The target is a bacterial transposase, or possibly a single domain of one. The site on it is mostly helical: Tyr25, Gln34, Asn37, Tyr38 and Ser41 belong to one stretch of the chain, while another, from Phe67 to Lys87, includes a short loop. The binder is a nanobody, numbered sequentially along its chain rather than by an antibody scheme.

That opening describes the protein only as we model it: every structure and binding effect here is a computed, presumably reasonable guess, and none is a measurement.

Target sequence: MKRKARKSSGKQKVSAMLLKVAAGYIDLGKTKEQRENYLRSACSAWNIACLPRPKREPAIRQYLKQFQTINQADESDCRGFEEDLRKLIEQKDKLYPNVDIPIIGSQIKITDGREQYIVISARTKKIPAE

Starting nanobody: DVQLQESGGGLVQAGGSLRLSCAASGSLSSMNVMGWWRQAPGKEREFVARIIGGFYTSLADSVKGRFTISIDSAENTLALQMNRLKPEDTAVYYCFAKRGTQYWGQGTQVTVSS

Each candidate makes one substitution in the running best, initially the starting nanobody, and is compared with it.

What would you expect from p.Ser58Asn, at a CDR2 position with no consistent target contact? Expect stronger predicted binding; this becomes the running best. Asn58 only grazes the target's Gly80. Its longer polar side chain may suit the rim of the site, but so light a contact hardly explains the gain.

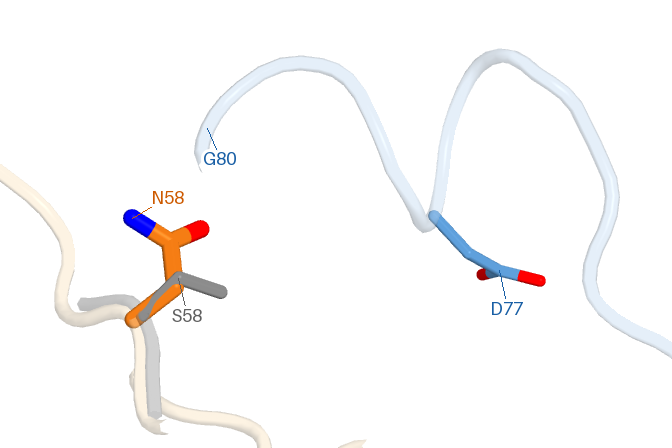
Close-up of p.Ser58Asn with target Asp77 and Gly80, showing the old side chain in gray, the new one in orange and target residues in blue. The close-ups each come from a single predicted structure, whose polar contacts are dashed; some don't hold up in repeat predictions, and the text doesn't count them.

Does p.Tyr56Leu cost us anything? This CDR2 tyrosine rests against the target's Tyr38, Gly80, Phe81 and Asp84, and hydrogen-bonds to Asp84 and the backbone of Gly80 and Phe81. Yes, predicted binding falls sharply. The candidate cannot be placed reliably on the target. Leucine is hydrophobic but has neither ring nor hydroxyl, and probably cannot stand in for that mix of packing and polar bonding.

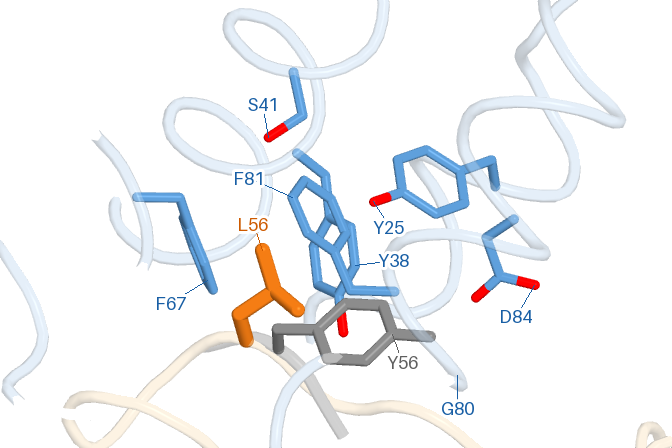
Close-up of p.Tyr56Leu with target residues including Tyr38, Gly80, Phe81 and Asp84.

Is p.Gly54Gln beneficial, detrimental or neutral, given that this CDR2 glycine makes a backbone hydrogen bond to the target's Gln34? Neutral, by prediction, so the running best stands. Gln54 keeps the bond and adds no contact, suggesting that there is room for a side chain here.

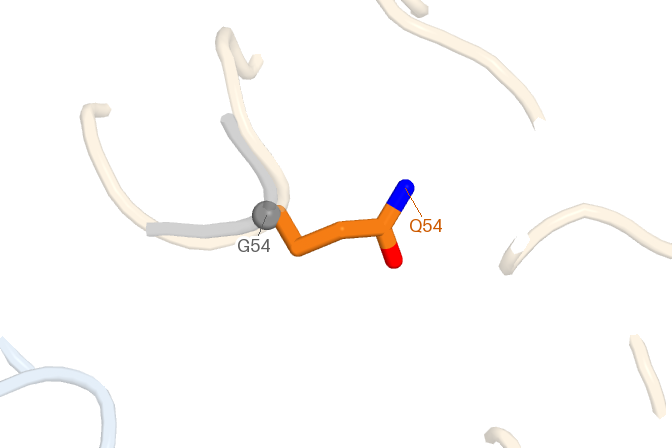
Close-up of p.Gly54Gln, with no target residue near enough to be drawn.

What should happen with p.Gly54His, replacing the same glycine bonded to the target's Gln34? Expect stronger modelled binding, and His54 joins Asn58 in the running best. The backbone bond is again the only contact, so the contacts do not tell us why histidine helps where glutamine does not.

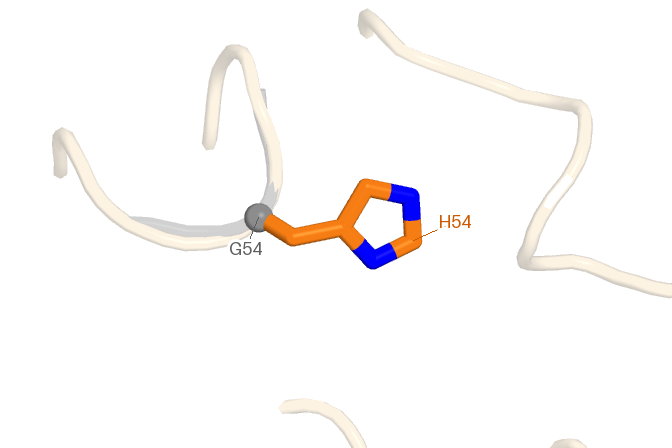
Close-up of p.Gly54His, where no target residue lies close enough to appear.

Is there a price for p.Tyr56Ser, which replaces the ring lying against the target's Tyr38 and Phe81 and bonded to Asp84? Yes, predicted binding weakens. Ser56 merely brushes Tyr38 and Phe81. The binder's Asn58 settles against Gly80, but its Val33 leaves Ala73. Serine has a hydroxyl, yet seems too short to deliver it where tyrosine does.

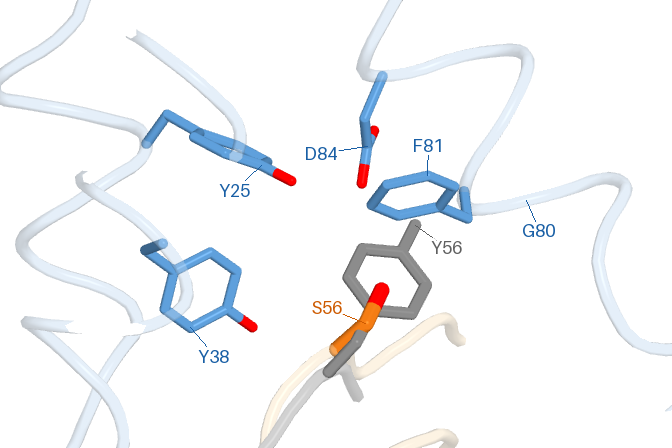
Close-up of p.Tyr56Ser with target Tyr25, Tyr38, Gly80, Phe81 and Asp84.

Would you call p.Arg99Ile beneficial, detrimental or neutral, when this CDR3 arginine only skims the target's Gln72? The prediction is neutral, and we keep arginine. Ile99 touches Gln72 just as lightly, so the positive charge appears to contribute little.

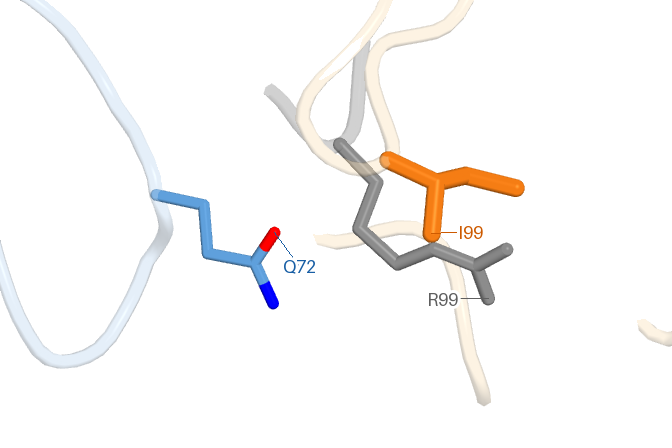
Close-up of p.Arg99Ile with target Gln72.

What do you expect of p.Tyr56Ile, where tyrosine packs and hydrogen-bonds around the target's Gly80, Phe81 and Asp84? Expect much weaker computed binding. As with leucine, no trustworthy binding arrangement emerges. A branched aliphatic group is presumably a poor match for a space suited to a flat ring with a polar tip.

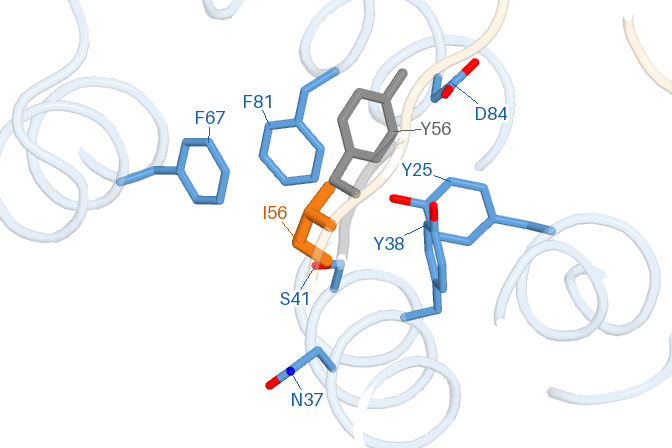
Close-up of p.Tyr56Ile with target residues including Tyr38, Phe67, Phe81 and Asp84.

Do we lose anything with p.Arg99Gln, given arginine's faint contact with the target's Gln72? No, predicted binding holds, and the running best is unchanged. Gln99 makes the same glancing contact. This position probably sits too far toward the edge for polarity to matter much.

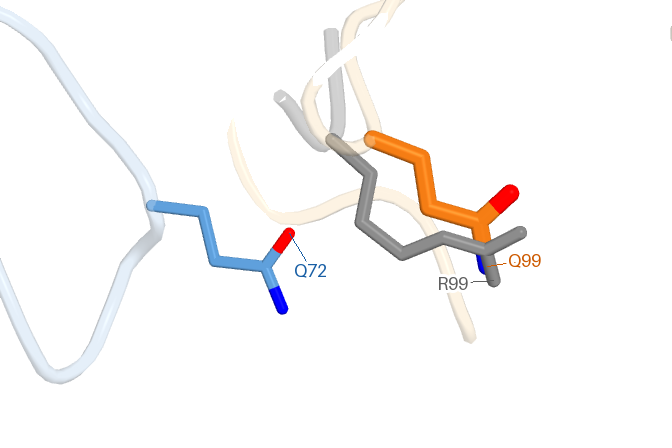
Close-up of p.Arg99Gln with target Gln72.

Next door in CDR3, Gly100 lies in light contact with the target's Gln72, so is p.Gly100Leu beneficial, detrimental or neutral? Detrimental, according to the prediction. Leu100 still only grazes Gln72, which leaves the loss unexplained by contacts. The loop may need a backbone shape that glycine adopts more easily.

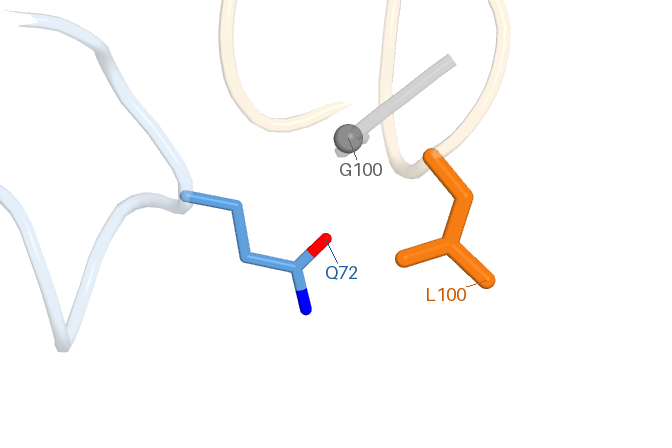
Close-up of p.Gly100Leu with target Gln72.

What would follow from p.Ile52Phe, at a CDR2 residue nestled against the target's Phe67, Asn71, Asp77 and Cys78? Expect a steep drop in predicted binding. The candidate finds no dependable position on the target. Isoleucine likely fits this spot closely, leaving too little room for a rigid ring.

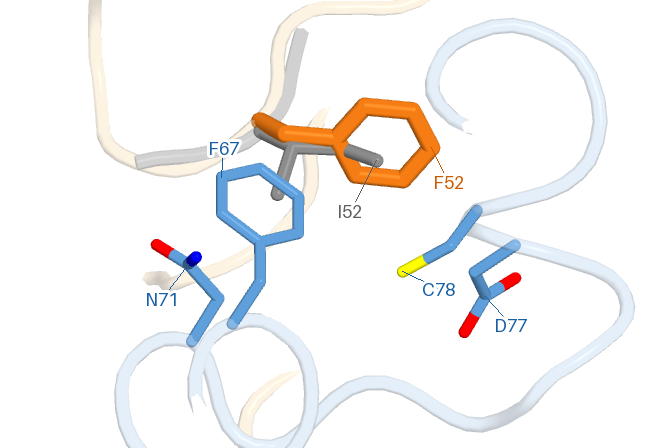
Close-up of p.Ile52Phe with target Phe67, Asn71, Asp77 and Cys78.

Does p.Phe55Trp cost us binding? This CDR2 phenylalanine lies against the target's Gln34, Asn37, Tyr38 and Phe67, with a backbone hydrogen bond to Tyr38. No, predicted binding improves, and Trp55 enters the running best. It keeps those contacts and also reaches Phe81, so the larger ring probably fills this aromatic patch better. The gain comes even though the binder's Gly53 loses a backbone bond to Asn71 and its framework Lys64 comes near the target's similarly charged Lys87.

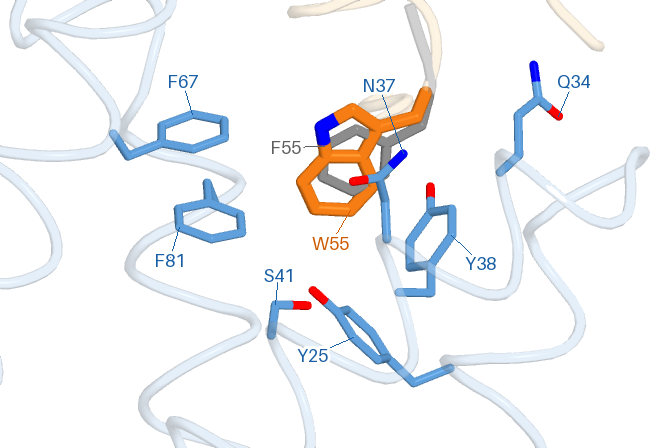
Close-up of p.Phe55Trp with target residues including Gln34, Asn37, Tyr38, Phe67 and Phe81.

Beneficial, detrimental or neutral: where does p.Tyr56Met fall, replacing the tyrosine that spans the target's Tyr38 to Asp84? It is predicted to be detrimental. Met56 leans on Phe67 and Phe81, and the binder's Asn58 meets Gly80, but the tyrosine's hydrogen bonds are gone. Methionine's flexibility may rescue some packing without making up for them.

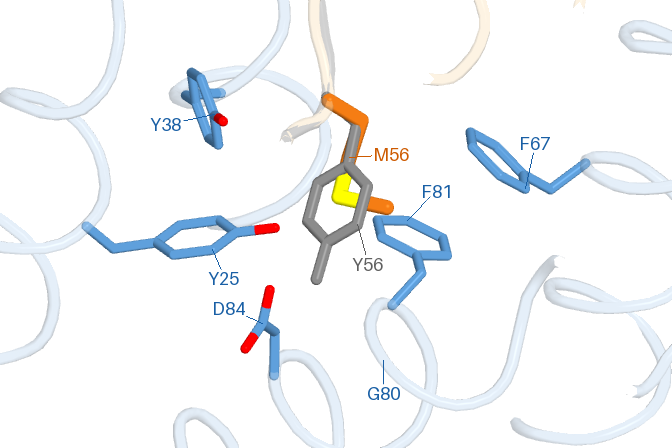
Close-up of p.Tyr56Met with target residues including Tyr38, Phe67, Phe81 and Asp84.

What would you anticipate for p.Gly53Tyr, at a CDR2 glycine that now just brushes the target's Asn71? Expect far weaker modelled binding. Tyr53 does press against Asn71, so added contact is no guarantee of improvement. Bulk here may crowd the interface or strain a turn that relies on glycine.

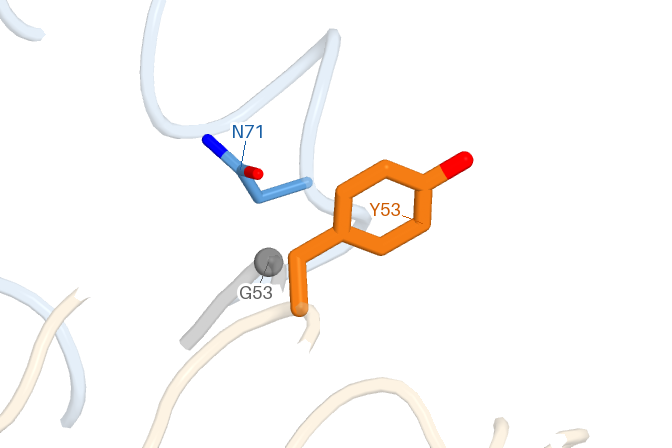
Close-up of p.Gly53Tyr with target Asn71.

Is anything lost with p.Tyr56Gly, which removes the side chain that meets the target's Tyr38, Gly80, Phe81 and Asp84? Yes, the predicted loss is large. Gly56 scarcely meets Gln34 and Tyr38. New contacts appear, binder Trp55 with Asn37, Asn58 with Gly80 and a salt bridge from Asp61 to Lys87, but the binder's Asn32 and Val33 lose their packing on Asn71 and Ala73, and its Arg50 loses the salt bridge to Asp77. The tyrosine seems to help seat the whole interface.

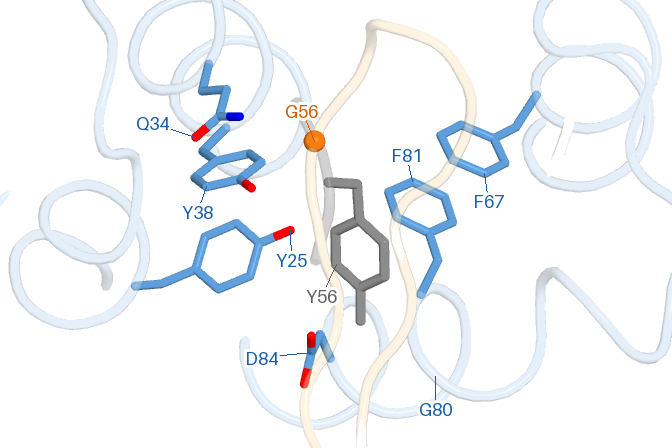
Close-up of p.Tyr56Gly with target residues including Gln34, Tyr38, Phe81 and Asp84.

Would p.Trp55Asn be beneficial, detrimental or neutral, with tryptophan covering the target's Gln34, Asn37, Tyr38, Phe67 and Phe81? Strongly detrimental, the prediction says. Asn55 only skims Glu33, Gln34 and Asn37, and the nanobody shifts. Its Tyr56 picks up Tyr25 and Phe67, and its Asn58 picks up Gly80, while Asn32, Val33 and Arg50 suffer the same losses as with Gly56. A small polar side chain probably leaves the aromatic patch unfilled.

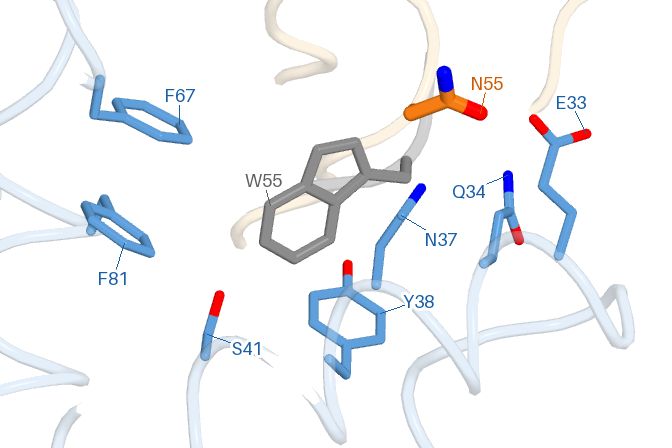
Close-up of p.Trp55Asn with target residues including Glu33, Gln34, Asn37 and Tyr38.

What should we expect from p.Val33Ala, in CDR1, where valine sits against the target's Ala73 and Asp77? Expect much weaker predicted binding. Ala33 makes no lasting contact. Although the binder's Tyr56 gains Phe67, its Arg50 loses a hydrogen bond to the Asp77 backbone, its Ile52 leaves Cys78 and its Trp55 leaves Phe81. Valine appears to brace the binder so that CDR2 sits properly.

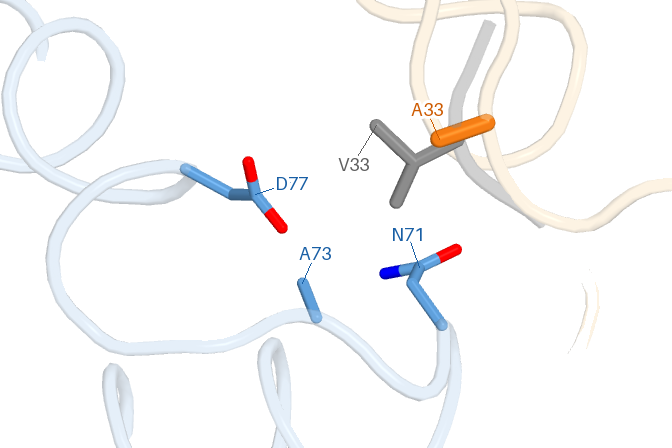
Close-up of p.Val33Ala with target Asn71, Ala73 and Asp77.

Does p.Arg99Ser cost anything, at the arginine that grazes the target's Gln72? No, computed binding stays about level, and arginine remains. Ser99 forms a hydrogen bond to Gln72, but at an exposed edge such a bond may simply replace one to water.

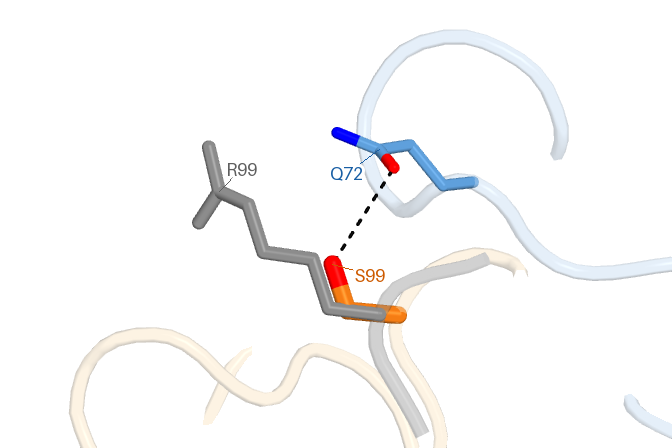
Close-up of p.Arg99Ser with target Gln72.

Is p.Thr57Val beneficial, detrimental or neutral, when this CDR2 threonine hydrogen-bonds to the target's Tyr38 through both backbone and side chain? It is predicted to be neutral, and threonine stays. Val57 keeps only the backbone bond, and the binder's Lys64 is no longer close to Lys87. Either the hydroxyl matters little, or its loss is offset by less repulsion.

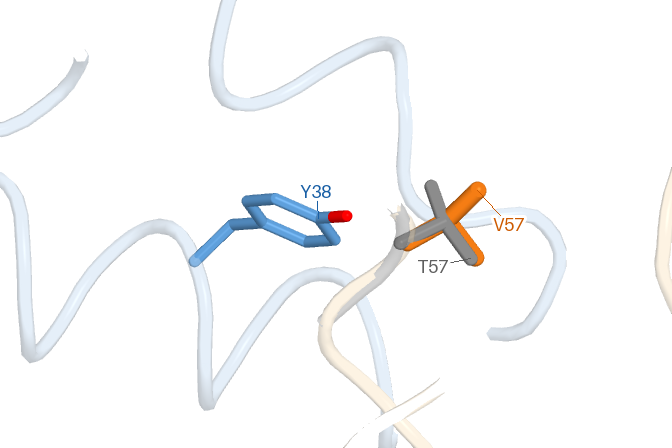
Close-up of p.Thr57Val with target Tyr38.

The best design overall carries p.Ser58Asn, p.Gly54His and p.Phe55Trp. It is predicted to bind far better than the starting nanobody, and its interface is modelled with confidence.

Final nanobody: DVQLQESGGGLVQAGGSLRLSCAASGSLSSMNVMGWWRQAPGKEREFVARIIGHWYTNLADSVKGRFTISIDSAENTLALQMNRLKPEDTAVYYCFAKRGTQYWGQGTQVTVSS

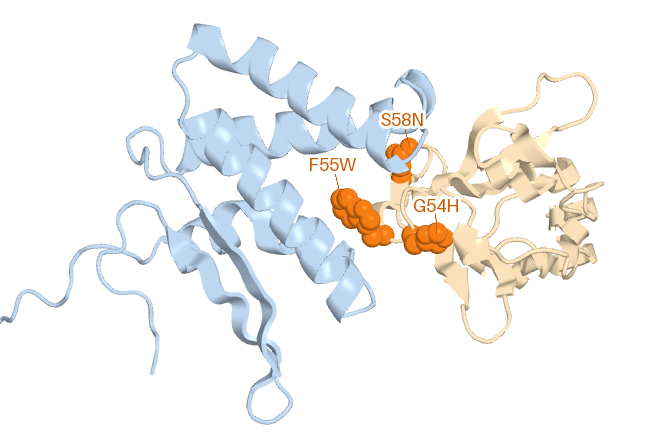
The whole final complex, with the target in pale blue, the binder in pale orange and the side chains that differ from the start as orange spheres.

So what does this target want? The predictions favor an interface carried mainly by CDR2. Binder position 55 calls for a large aromatic side chain, tryptophan being the best tried, against the target's Tyr38, Phe67 and Phe81. Position 56 calls for tyrosine, which combines packing with hydrogen bonds around Gly80, Phe81 and Asp84; every replacement tried does worse, though none separates the ring's role from the hydroxyl's. Compact branched hydrophobes are favored at binder Ile52, beside Phe67 and Cys78, and at Val33, beside Ala73. The binder's Arg50 and Lys98 form salt bridges with the target's Asp77, Lys98 also with Asp74, but neither is varied here.

At the margins, the predictions prefer histidine at binder position 54 and asparagine at 58, for reasons the contacts leave unclear. Position 99 accepts varied side chains, and 57 accepts valine. They argue against shrinking residues 33, 55 or 56, against a phenylalanine ring at 52, and against bulky replacements for the glycines at 53 and 100.